# Designing a minibinder against Fusobacterium ComEA

The target is the helix-hairpin-helix repeat region of the competence protein ComEA from Fusobacterium.

Target sequence: MTKYSFAEKEVKIIMSQGNMKEKQRGKVDINIANKGEFLAAGIASRYTDGILEYRNAVGAFEHLEELKNIKGIGEATYHKLSKKLEIGTKKNRNPLFINRADKKILSYYGFSKKEIKAIEKYREKEGRISNNIILKKIITKKQYEKYKDLFRYSK

Starting binder, 91 residues: MPETALDRRAREVQERLSAEPDLEVTFRESDDEYAVFSVRARDGKTKRILWVLANVNEIDVELPERYLAFEPTDDGFRNLIAVLKILLGLA

The two are predicted to dock like this:
């Protein structure tokens, strides 16, 4: 809305002139839909399984771009799926147990391969990441600030 | 290998949009339904990226809450290009 608001009247004039139309995004709520609802919207089963696994692990999507954190969903698939989906329900994200999370869970939270490897190496060598001071040395500042209220340091 | 209808549409979109000197058009990815492009203003005055999804039936411009769909005709491409330029601040 904000980035396009000043141009919207000009676009409406062009759209009114012809053989083009405005389409709404689909209304399937990514945060509450069941598998049947995803399938009915035309989302292939392998993507619905990935969406549900992601949602169960992290609690909720905050942005549809998070679909790209799911294995097998790249740029084109993300844009295709986002035509059919919305974030209709906002939910809190799950705590991230930094000492229990495997590579898949860490990737869902958007950590790079380098960051995941550093986390795994530290846990293996030192037993656990015991506090935020240690975690800040292992991951990027951006990733730390994004999730700082979600981290849990227990084993 | 025979070119699919989607392949032909994707090539057409690339060619038509790339013919516009003030647009920077990049093919990103396709699946079996859509070819996806990013479009930028070549002059760099805005950092905005517009996403264009094309299939055999239509070419869509992605907006935050909706899509603008254009027919793959000469008139449709003319209007598509006009809208892209407006949204990028080029017109």
């Amino acid at each position: 809305m904000t980035k396009y608001s000043f141009a919207e009247k000009e676009v409406k004039i062009i759209m009114s002139q012809g053989n083009m139309k405005e389409k709404q995004r689909g209304k399937v709520d990514i945060n509450i839909a069941n598998k049947g609802e995803f399938l009915a919207a035309g989302i292939a089963s392998r993507y619905t399984d990935g969406i549900l696994e992601y949602r169960n692990a992290v609690g909720a999507f905050e942005h549809l771009e998070e679909l790209k954190n799911i294995k097998g969903i790249g740029e084109a698939t993300y844009h295709k799926l986002s035509k059919k989906l919305e974030i209709g329900t906002k939910k809190n994200r799950n705590p991230l147990f930094i000492n229990r999370a495997d590579k898949k869970i860490l990737s869902y939270y958007g950590f790079s391969k380098k960051e995941i490897k550093a986390i795994e190496k530290y846990r293996e060598k030192e037993g656990r990441i015991s506090n935020n001071i240690i975690l800040k040395k292992i991951i990027t500042k951006k990733q730390y600030e994004k999730y700082k209220d979600l981290f849990r340091y227990s084993k | 290998m025979p070119e699919t209808a989607l392949d032909r549409r994707a090539r057409e979109v690339q060619e038509r949009l790339s013919a516009e000197p003030d647009l920077e058009v990049t093919f990103r990815e396709s699946d079996d339904e859509y070819a996806v492009f990013s479009v930028r203003a070549r002059d760099g005055k805005t950092k905005r990226i517009l996403w264009v999804l094309a299939n055999v039936n239509e070419i869509d411009v992605e907006l935050p809450e909706r899509y603008l769909a254009f027919e793959p005709t000469d008139d449709g491409f003319r209007n598509l290009i006009a809208v892209l330029k407006i949204l990028l601040g080029l017109a």

The starting model covers three adjoining parts of the target. The binder's fifth strand pairs with the target strand spanning Met20 to Gln24. Its second helix lies against the target helix bearing Val11 and Ile14, while its remaining strands and nearby loops face target Glu75, Ala76, His79, Lys80 and Lys83.

All structures and binding effects described here come from computation rather than experiment. Each candidate is compared with the baseline, the best design up to that point. Mutations are always in the binder.

## 1. Asn79→Asp

Asn79, in the binder's second helix, rests against target Ile14. The mutation brings a predicted gain, and Asp79 enters the baseline.

The aspartate keeps that packing and adds a hydrogen bond to target Asn19, while binder Arg78 forms one with target Gln17. A carboxylate probably helps by accepting hydrogen bonds well without changing the side chain's size.

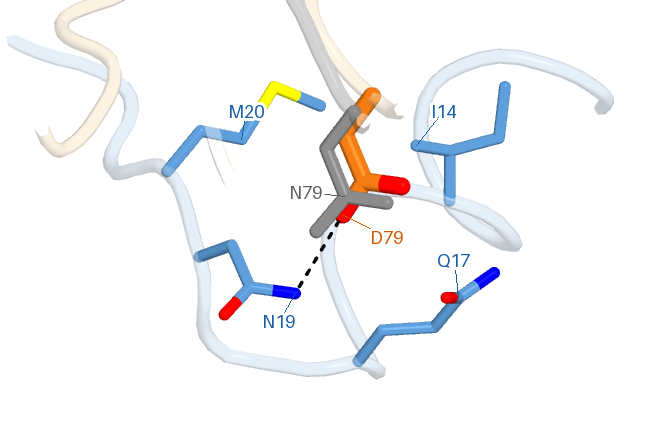
Asn79→Asp beside target Ile14, Gln17, Asn19 and Met20, with the old side chain gray, the new one orange and target residues blue. These views use one predicted model apiece and draw its polar contacts as dashes; some don't hold up in repeat predictions, and the text doesn't count them.

## 2. Asp31→Tyr/Glu33→Asp/Glu71→Ala

All three are loop residues: Asp31 forms a salt bridge with target Lys80, Glu33 grazes that lysine, and Glu71 packs and pairs its backbone with target Asn19. The result is a large predicted loss.

The binder shifts, taking Tyr31 over to target Asn34, Lys35 and Gly36. Asp33 has no lasting partner, and Ala71 retains only the backbone bond. Losing the hold on Lys80 may explain the move, though no mutation is isolated.

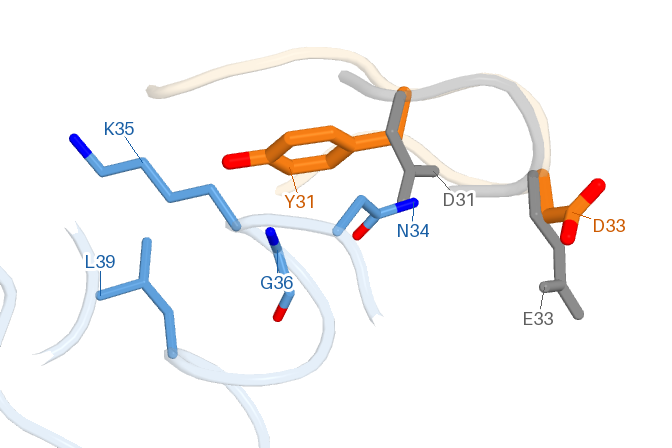
Asp31→Tyr/Glu33→Asp near target Asn34, Lys35 and Gly36, with the old binder superimposed on the new pose.

## 3. Tyr67→Glu

Tyr67, on the fifth strand, bonds to the backbone of target Lys23 and lies against Lys23 and Lys83. Glutamate here produces a large predicted loss.

It keeps the backbone bond and gains a salt bridge to Lys83, but the Lys23 packing disappears, as do binder Glu62's contacts with target Arg25 and His79. An exposed charge pair seems a poor substitute for a ring supporting the lysines' hydrocarbon stems.

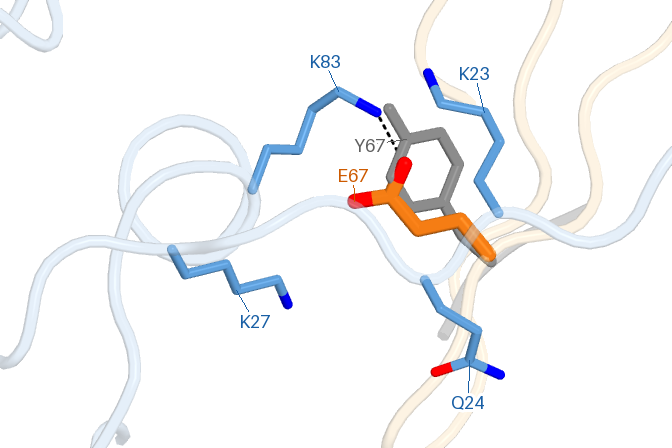
Tyr67→Glu among target Lys23, Gln24, Lys27 and Lys83.

## 4. Asp31→Ile/Tyr34→Phe/Glu62→Leu

Asp31 and Tyr34 both engage target Lys80. Glu62, on the fourth strand, forms a salt bridge with target Arg25 and a hydrogen bond with His79. Together, the mutations give a large predicted loss.

Ile31 and Phe34 make no stable target contact, and Leu62 only brushes Arg25. Removing so many polar groups probably leaves this basic surface short of partners.

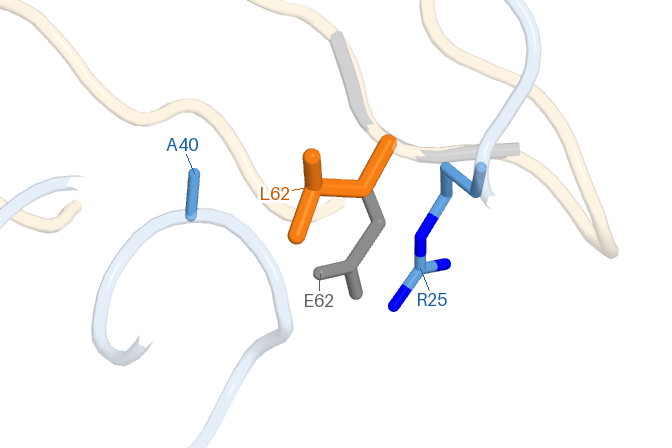
Glu62→Leu near target Arg25 and Ala40, with the old binder overlaid on the new pose.

## 5. Glu71→Leu

Glu71 sits just past the fifth strand, against target Asn19. Predicted binding is essentially unchanged, so the baseline stands.

Leucine preserves both the packing and the backbone hydrogen bond, suggesting that this contact does not need a charge.

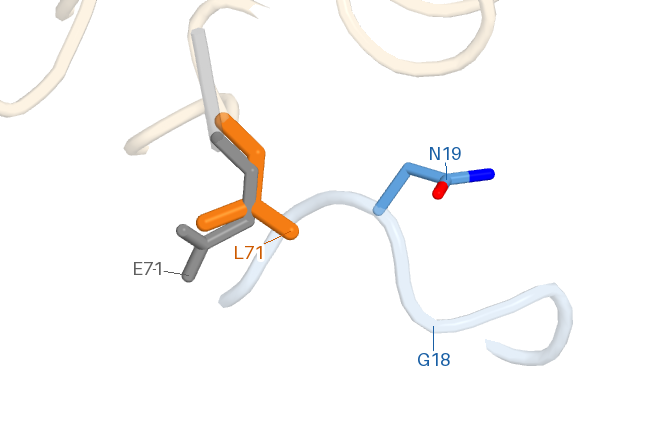
Glu71→Leu next to target Gly18 and Asn19.

## 6. Glu33→Gln/Leu53→Ser

Glu33 lies at the fringe of target Lys80, and Leu53, on the third strand, presses on target His79. The pair causes a large predicted loss, and no reliable pose emerges.

Serine may be too small and polar to cover the histidine ring, but its effect cannot be separated from the lost charge at position 33.

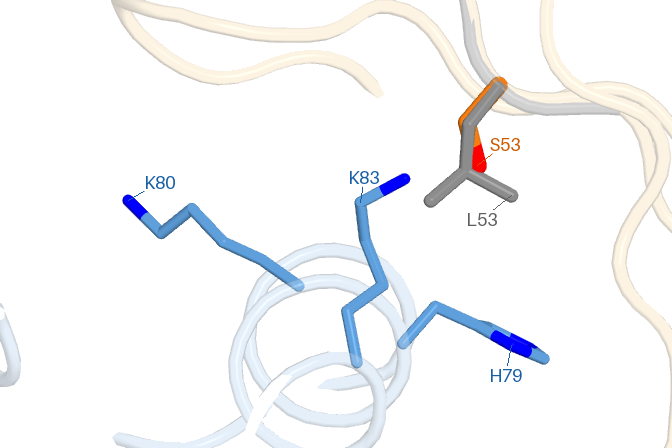
Leu53→Ser near target His79, Lys80 and Lys83, with the variant placed on the earlier design's pose.

## 7. Thr46→Asp/Trp51→Asn/Pro64→Ile

Thr46 has no persistent target contact. Trp51, on the third strand, covers target Glu75 and His79, and the loop residue Pro64 meets target Tyr4. A large predicted loss follows.

The binder's placement becomes uncertain. Removing the broad indole ring or loosening the proline-constrained loop could each contribute.

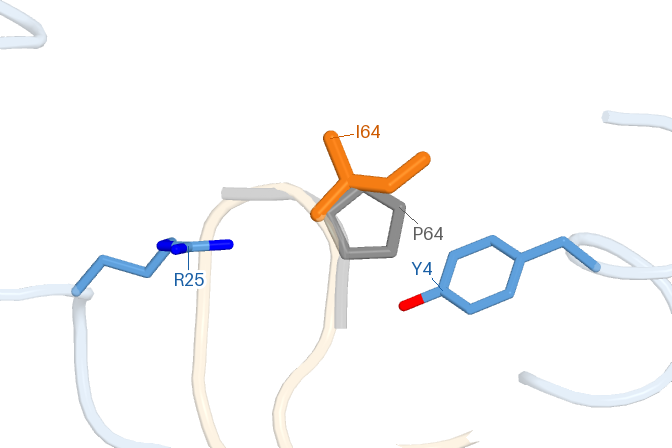
Pro64→Ile beside target Tyr4 and Arg25.

## 8. Glu62→Leu

This mutation from candidate 4 now appears alone, replacing the acid that links target Arg25 and His79. There is no clear predicted gain or loss, and Glu62 stays.

Leucine lies against target His79 and Lys83, and binder Tyr34 picks up a hydrogen bond to Lys83, perhaps offsetting the lost polar contacts. Candidate 4's loss therefore probably involves the changes at 31 and 34.

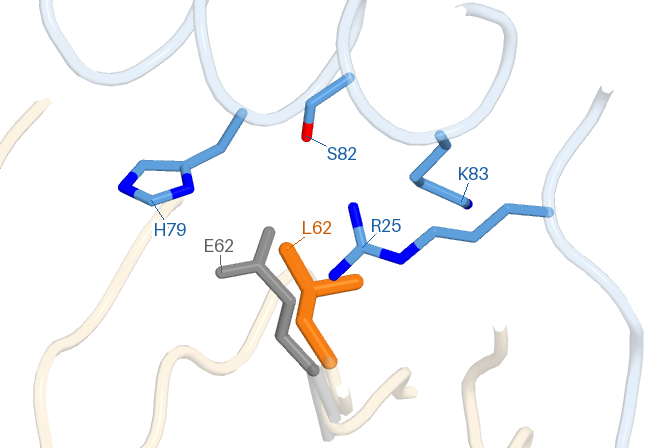
Glu62→Leu among target Arg25, His79, Ser82 and Lys83.

## 9. Glu29→Tyr

Glu29, on the first strand, hydrogen-bonds to the backbone of target Glu75 and touches Ala76. Tyrosine leads to a large predicted loss, with no dependable pose.

Those target residues begin a helix, where free backbone NH groups welcome a carboxylate. A bulky, neutral ring probably cannot cap the helix in the same way.

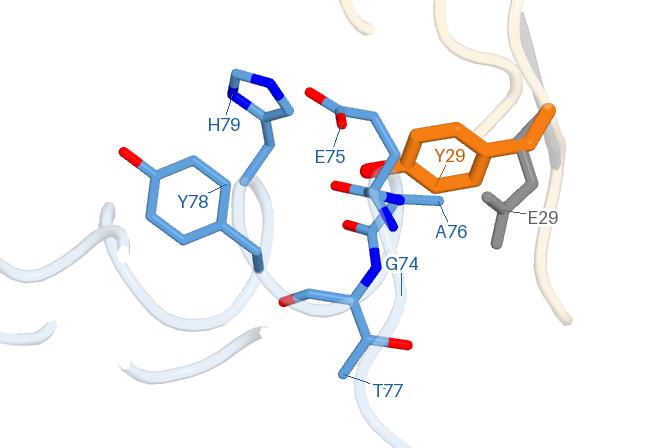
Glu29→Tyr beside target Gly74 through His79, with the variant superimposed on the earlier design's pose.

## 10. Trp51→Ser/Val83→Glu/Ile86→Lys

Trp51 covers target Glu75 and His79. In the binder's second helix, Val83 contacts target Val11, Ile14 and Met20, and Ile86 contacts target Ala7 and Glu10. The predicted loss is large.

Ser51 hydrogen-bonds to Glu75 but leaves His79, Glu83 retains only Met20, and Lys86 finds no consistent partner. Charges likely suit this mostly nonpolar helix face poorly, although the missing ring may matter too.

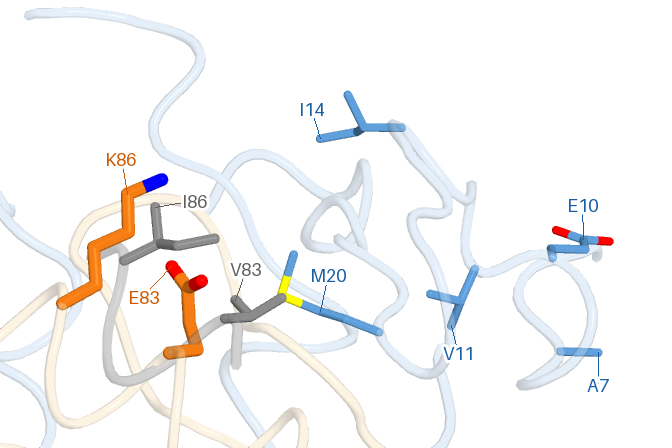
Val83→Glu/Ile86→Lys facing target Ala7, Glu10, Val11, Ile14 and Met20.

## 11. Leu53→Ser/Glu65→Asp/Leu68→Met

Leu53 rests on target His79, Glu65 skims target Gln24 and Arg25, and Leu68, on the fifth strand, meets target Glu22. This combination also yields a large predicted loss.

Ser53 exchanges its His79 packing for a hydrogen bond to target Lys83. Asp65 remains peripheral, and Met68 moves to target Val11 and Met20. Ser53 is shared with candidate 6, which makes uncovering His79 a plausible but unproven cause.

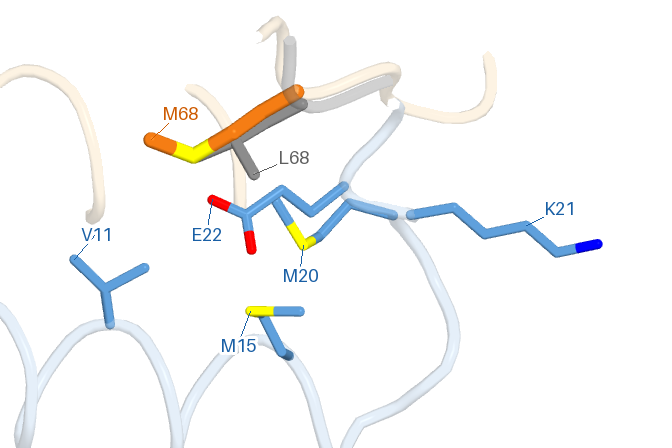
Leu68→Met near target Val11, Met15, Met20 and Glu22.

## 12. Trp51→Arg/Glu58→Asp/Ile86→Asn

Trp51 lies on target Glu75 and His79, Glu58 forms a salt bridge with target Lys23, and Ile86 touches target Ala7 and Glu10. The candidate suffers a large predicted loss and cannot be placed with confidence.

Polar side chains replace hydrophobic ones in separate patches, and the acid is shortened. Any of these could weaken the fit.

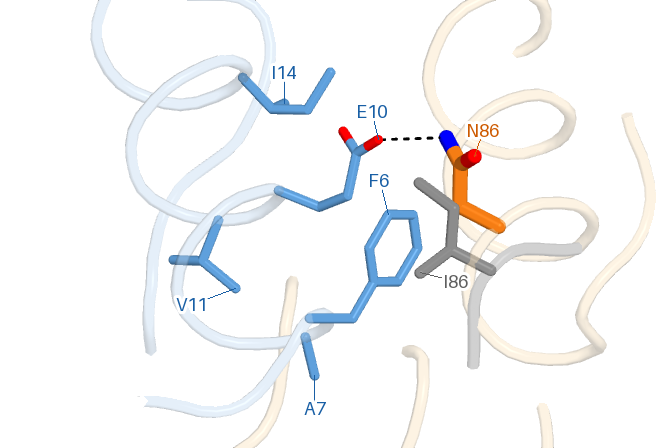
Ile86→Asn opposite target Ala7, Glu10, Val11 and Ile14.

## 13. Ala69→Trp/Glu71→Leu

Ala69, on the fifth strand, pairs with the backbone of target Lys21 and touches Lys23, while Glu71 adjoins target Asn19. The outcome is a predicted gain, and both mutations are carried forward.

Trp69 keeps the strand pairing and spreads across both lysines, although binder Glu58 loses its salt bridge to Lys23. Leu71 keeps the Asn19 contacts. Since Leu71 alone was neutral in candidate 5, the tryptophan is the likely source, its flat ring suiting the long lysine stems.

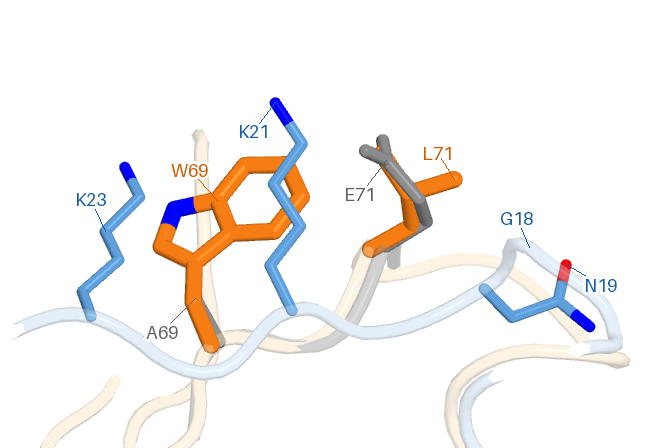
Ala69→Trp/Glu71→Leu alongside target Gly18, Asn19, Lys21 and Lys23.

## 14. Trp51→Tyr/Glu65→Arg/Phe70→Ile

Trp51 contacts target Glu75 and His79, Glu65 only skirts target Gln24 and Arg25, and Phe70, on the fifth strand, sits on target Met20. With a predicted gain, all three mutations join the baseline.

Tyr51 stays on His79, and binder Arg28 now forms a salt bridge with Glu75. Arg65 makes a backbone hydrogen bond with Arg25, and Ile70 maintains the Met20 contact. Preserved packing plus new polar bonds may account for the gain, but no single mutation can be credited.

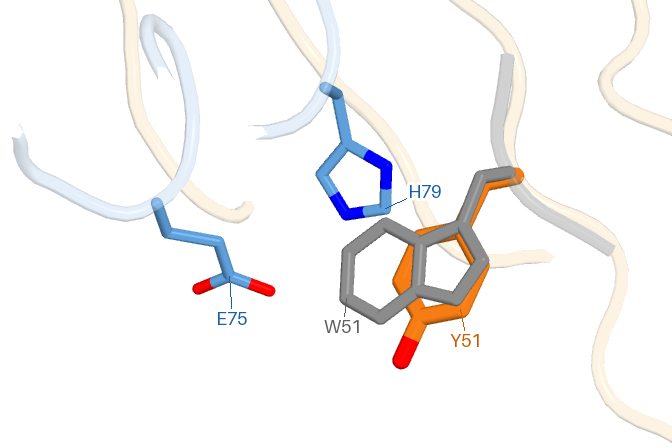
Trp51→Tyr beside target Glu75 and His79.

## 15. Asp31→Ser/Arg66→Pro

Asp31 now hydrogen-bonds to target Thr77 as well as pairing with Lys80. Arg66, on the fifth strand, forms salt bridges with target Glu8 and Glu22. Replacing both incurs a large predicted loss and leaves the pose unresolved.

Neither new residue can form a salt bridge, and proline may also distort the strand that pairs with the target.

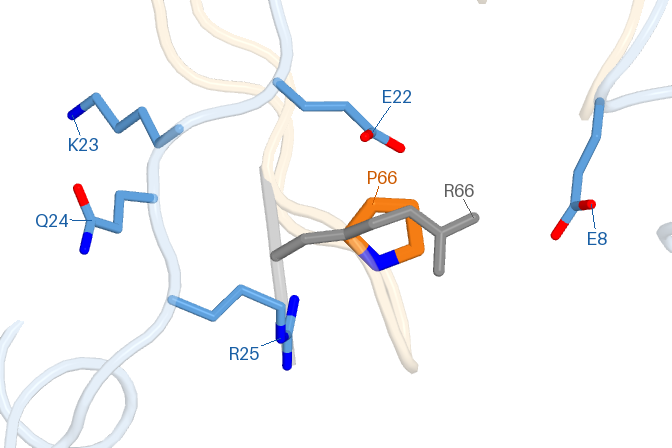
Arg66→Pro near target Glu8, Glu22, Lys23, Gln24 and Arg25.

## 16. Glu62→Met

In this baseline, Glu62 leans on target Arg25 and hydrogen-bonds to His79. Methionine gives a large predicted loss.

It makes only glancing contact with target Arg25, His79, Ser82 and Lys83, and binder Asp32 loses a salt bridge to target Arg46. Leucine was tolerated on an earlier baseline, so charge removal alone is an incomplete explanation. Flexible methionine may fail to supply compensating packing.

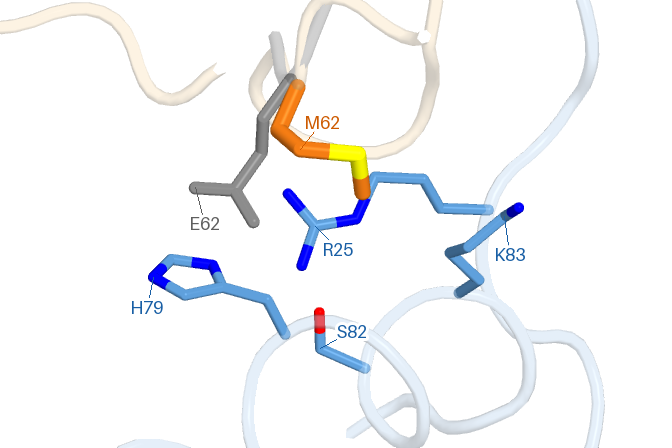
Glu62→Met among target Arg25, His79, Ser82 and Lys83.

## The resulting design

Candidate 14 is the best overall, with a confidently modelled interface and a large predicted gain over the start. It carries Trp51→Tyr/Glu65→Arg/Ala69→Trp/Phe70→Ile/Glu71→Leu/Asn79→Asp.

Final sequence: MPETALDRRAREVQERLSAEPDLEVTFRESDDEYAVFSVRARDGKTKRILYVLANVNEIDVELPRRYLWILPTDDGFRDLIAVLKILLGLA

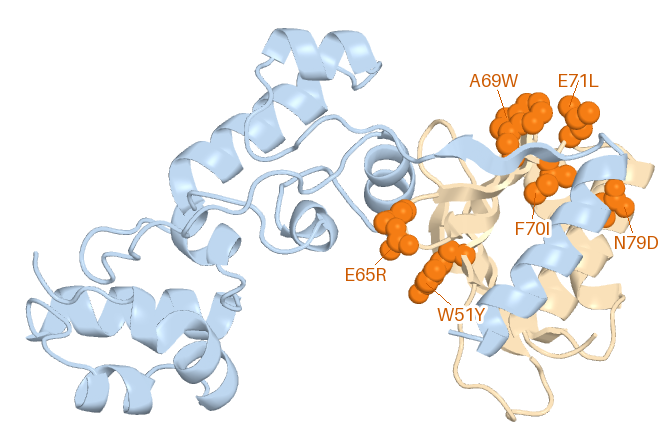
The final complex, with the target pale blue, the binder pale orange and side chains that differ from the start shown as orange spheres.

## What this target wants

The predictions favor a binder strand that pairs along target Asn19 to Arg25, with aromatic residues at binder positions 67 and 69 covering the lysine stems. The same strand keeps Arg66 facing target Glu8 and Glu22, and a hydrophobic residue at 70 on Met20. Position 71 accepts glutamate or leucine.

At the target helix beginning with Glu75, the models favor binder Glu29 as a cap, Asp31 toward Lys80, and an aromatic residue at 51 with Leu53 over His79. Binder position 62 does well with glutamate, tolerated leucine in one setting, and does poorly with methionine. Against the target helix bearing Val11 and Ile14, the favored arrangement is nonpolar binder Val83 and Ile86, with Asp79 reaching target Asn19.

The predictions argue against trading hydrophobic packing for small or charged side chains, removing the acids at binder positions 29 and 31, or putting proline in the pairing strand. The evidence is most direct at positions 29, 62, 67, 71 and 79, which were changed alone. The other preferences are inferred from combined mutations and modelled contacts.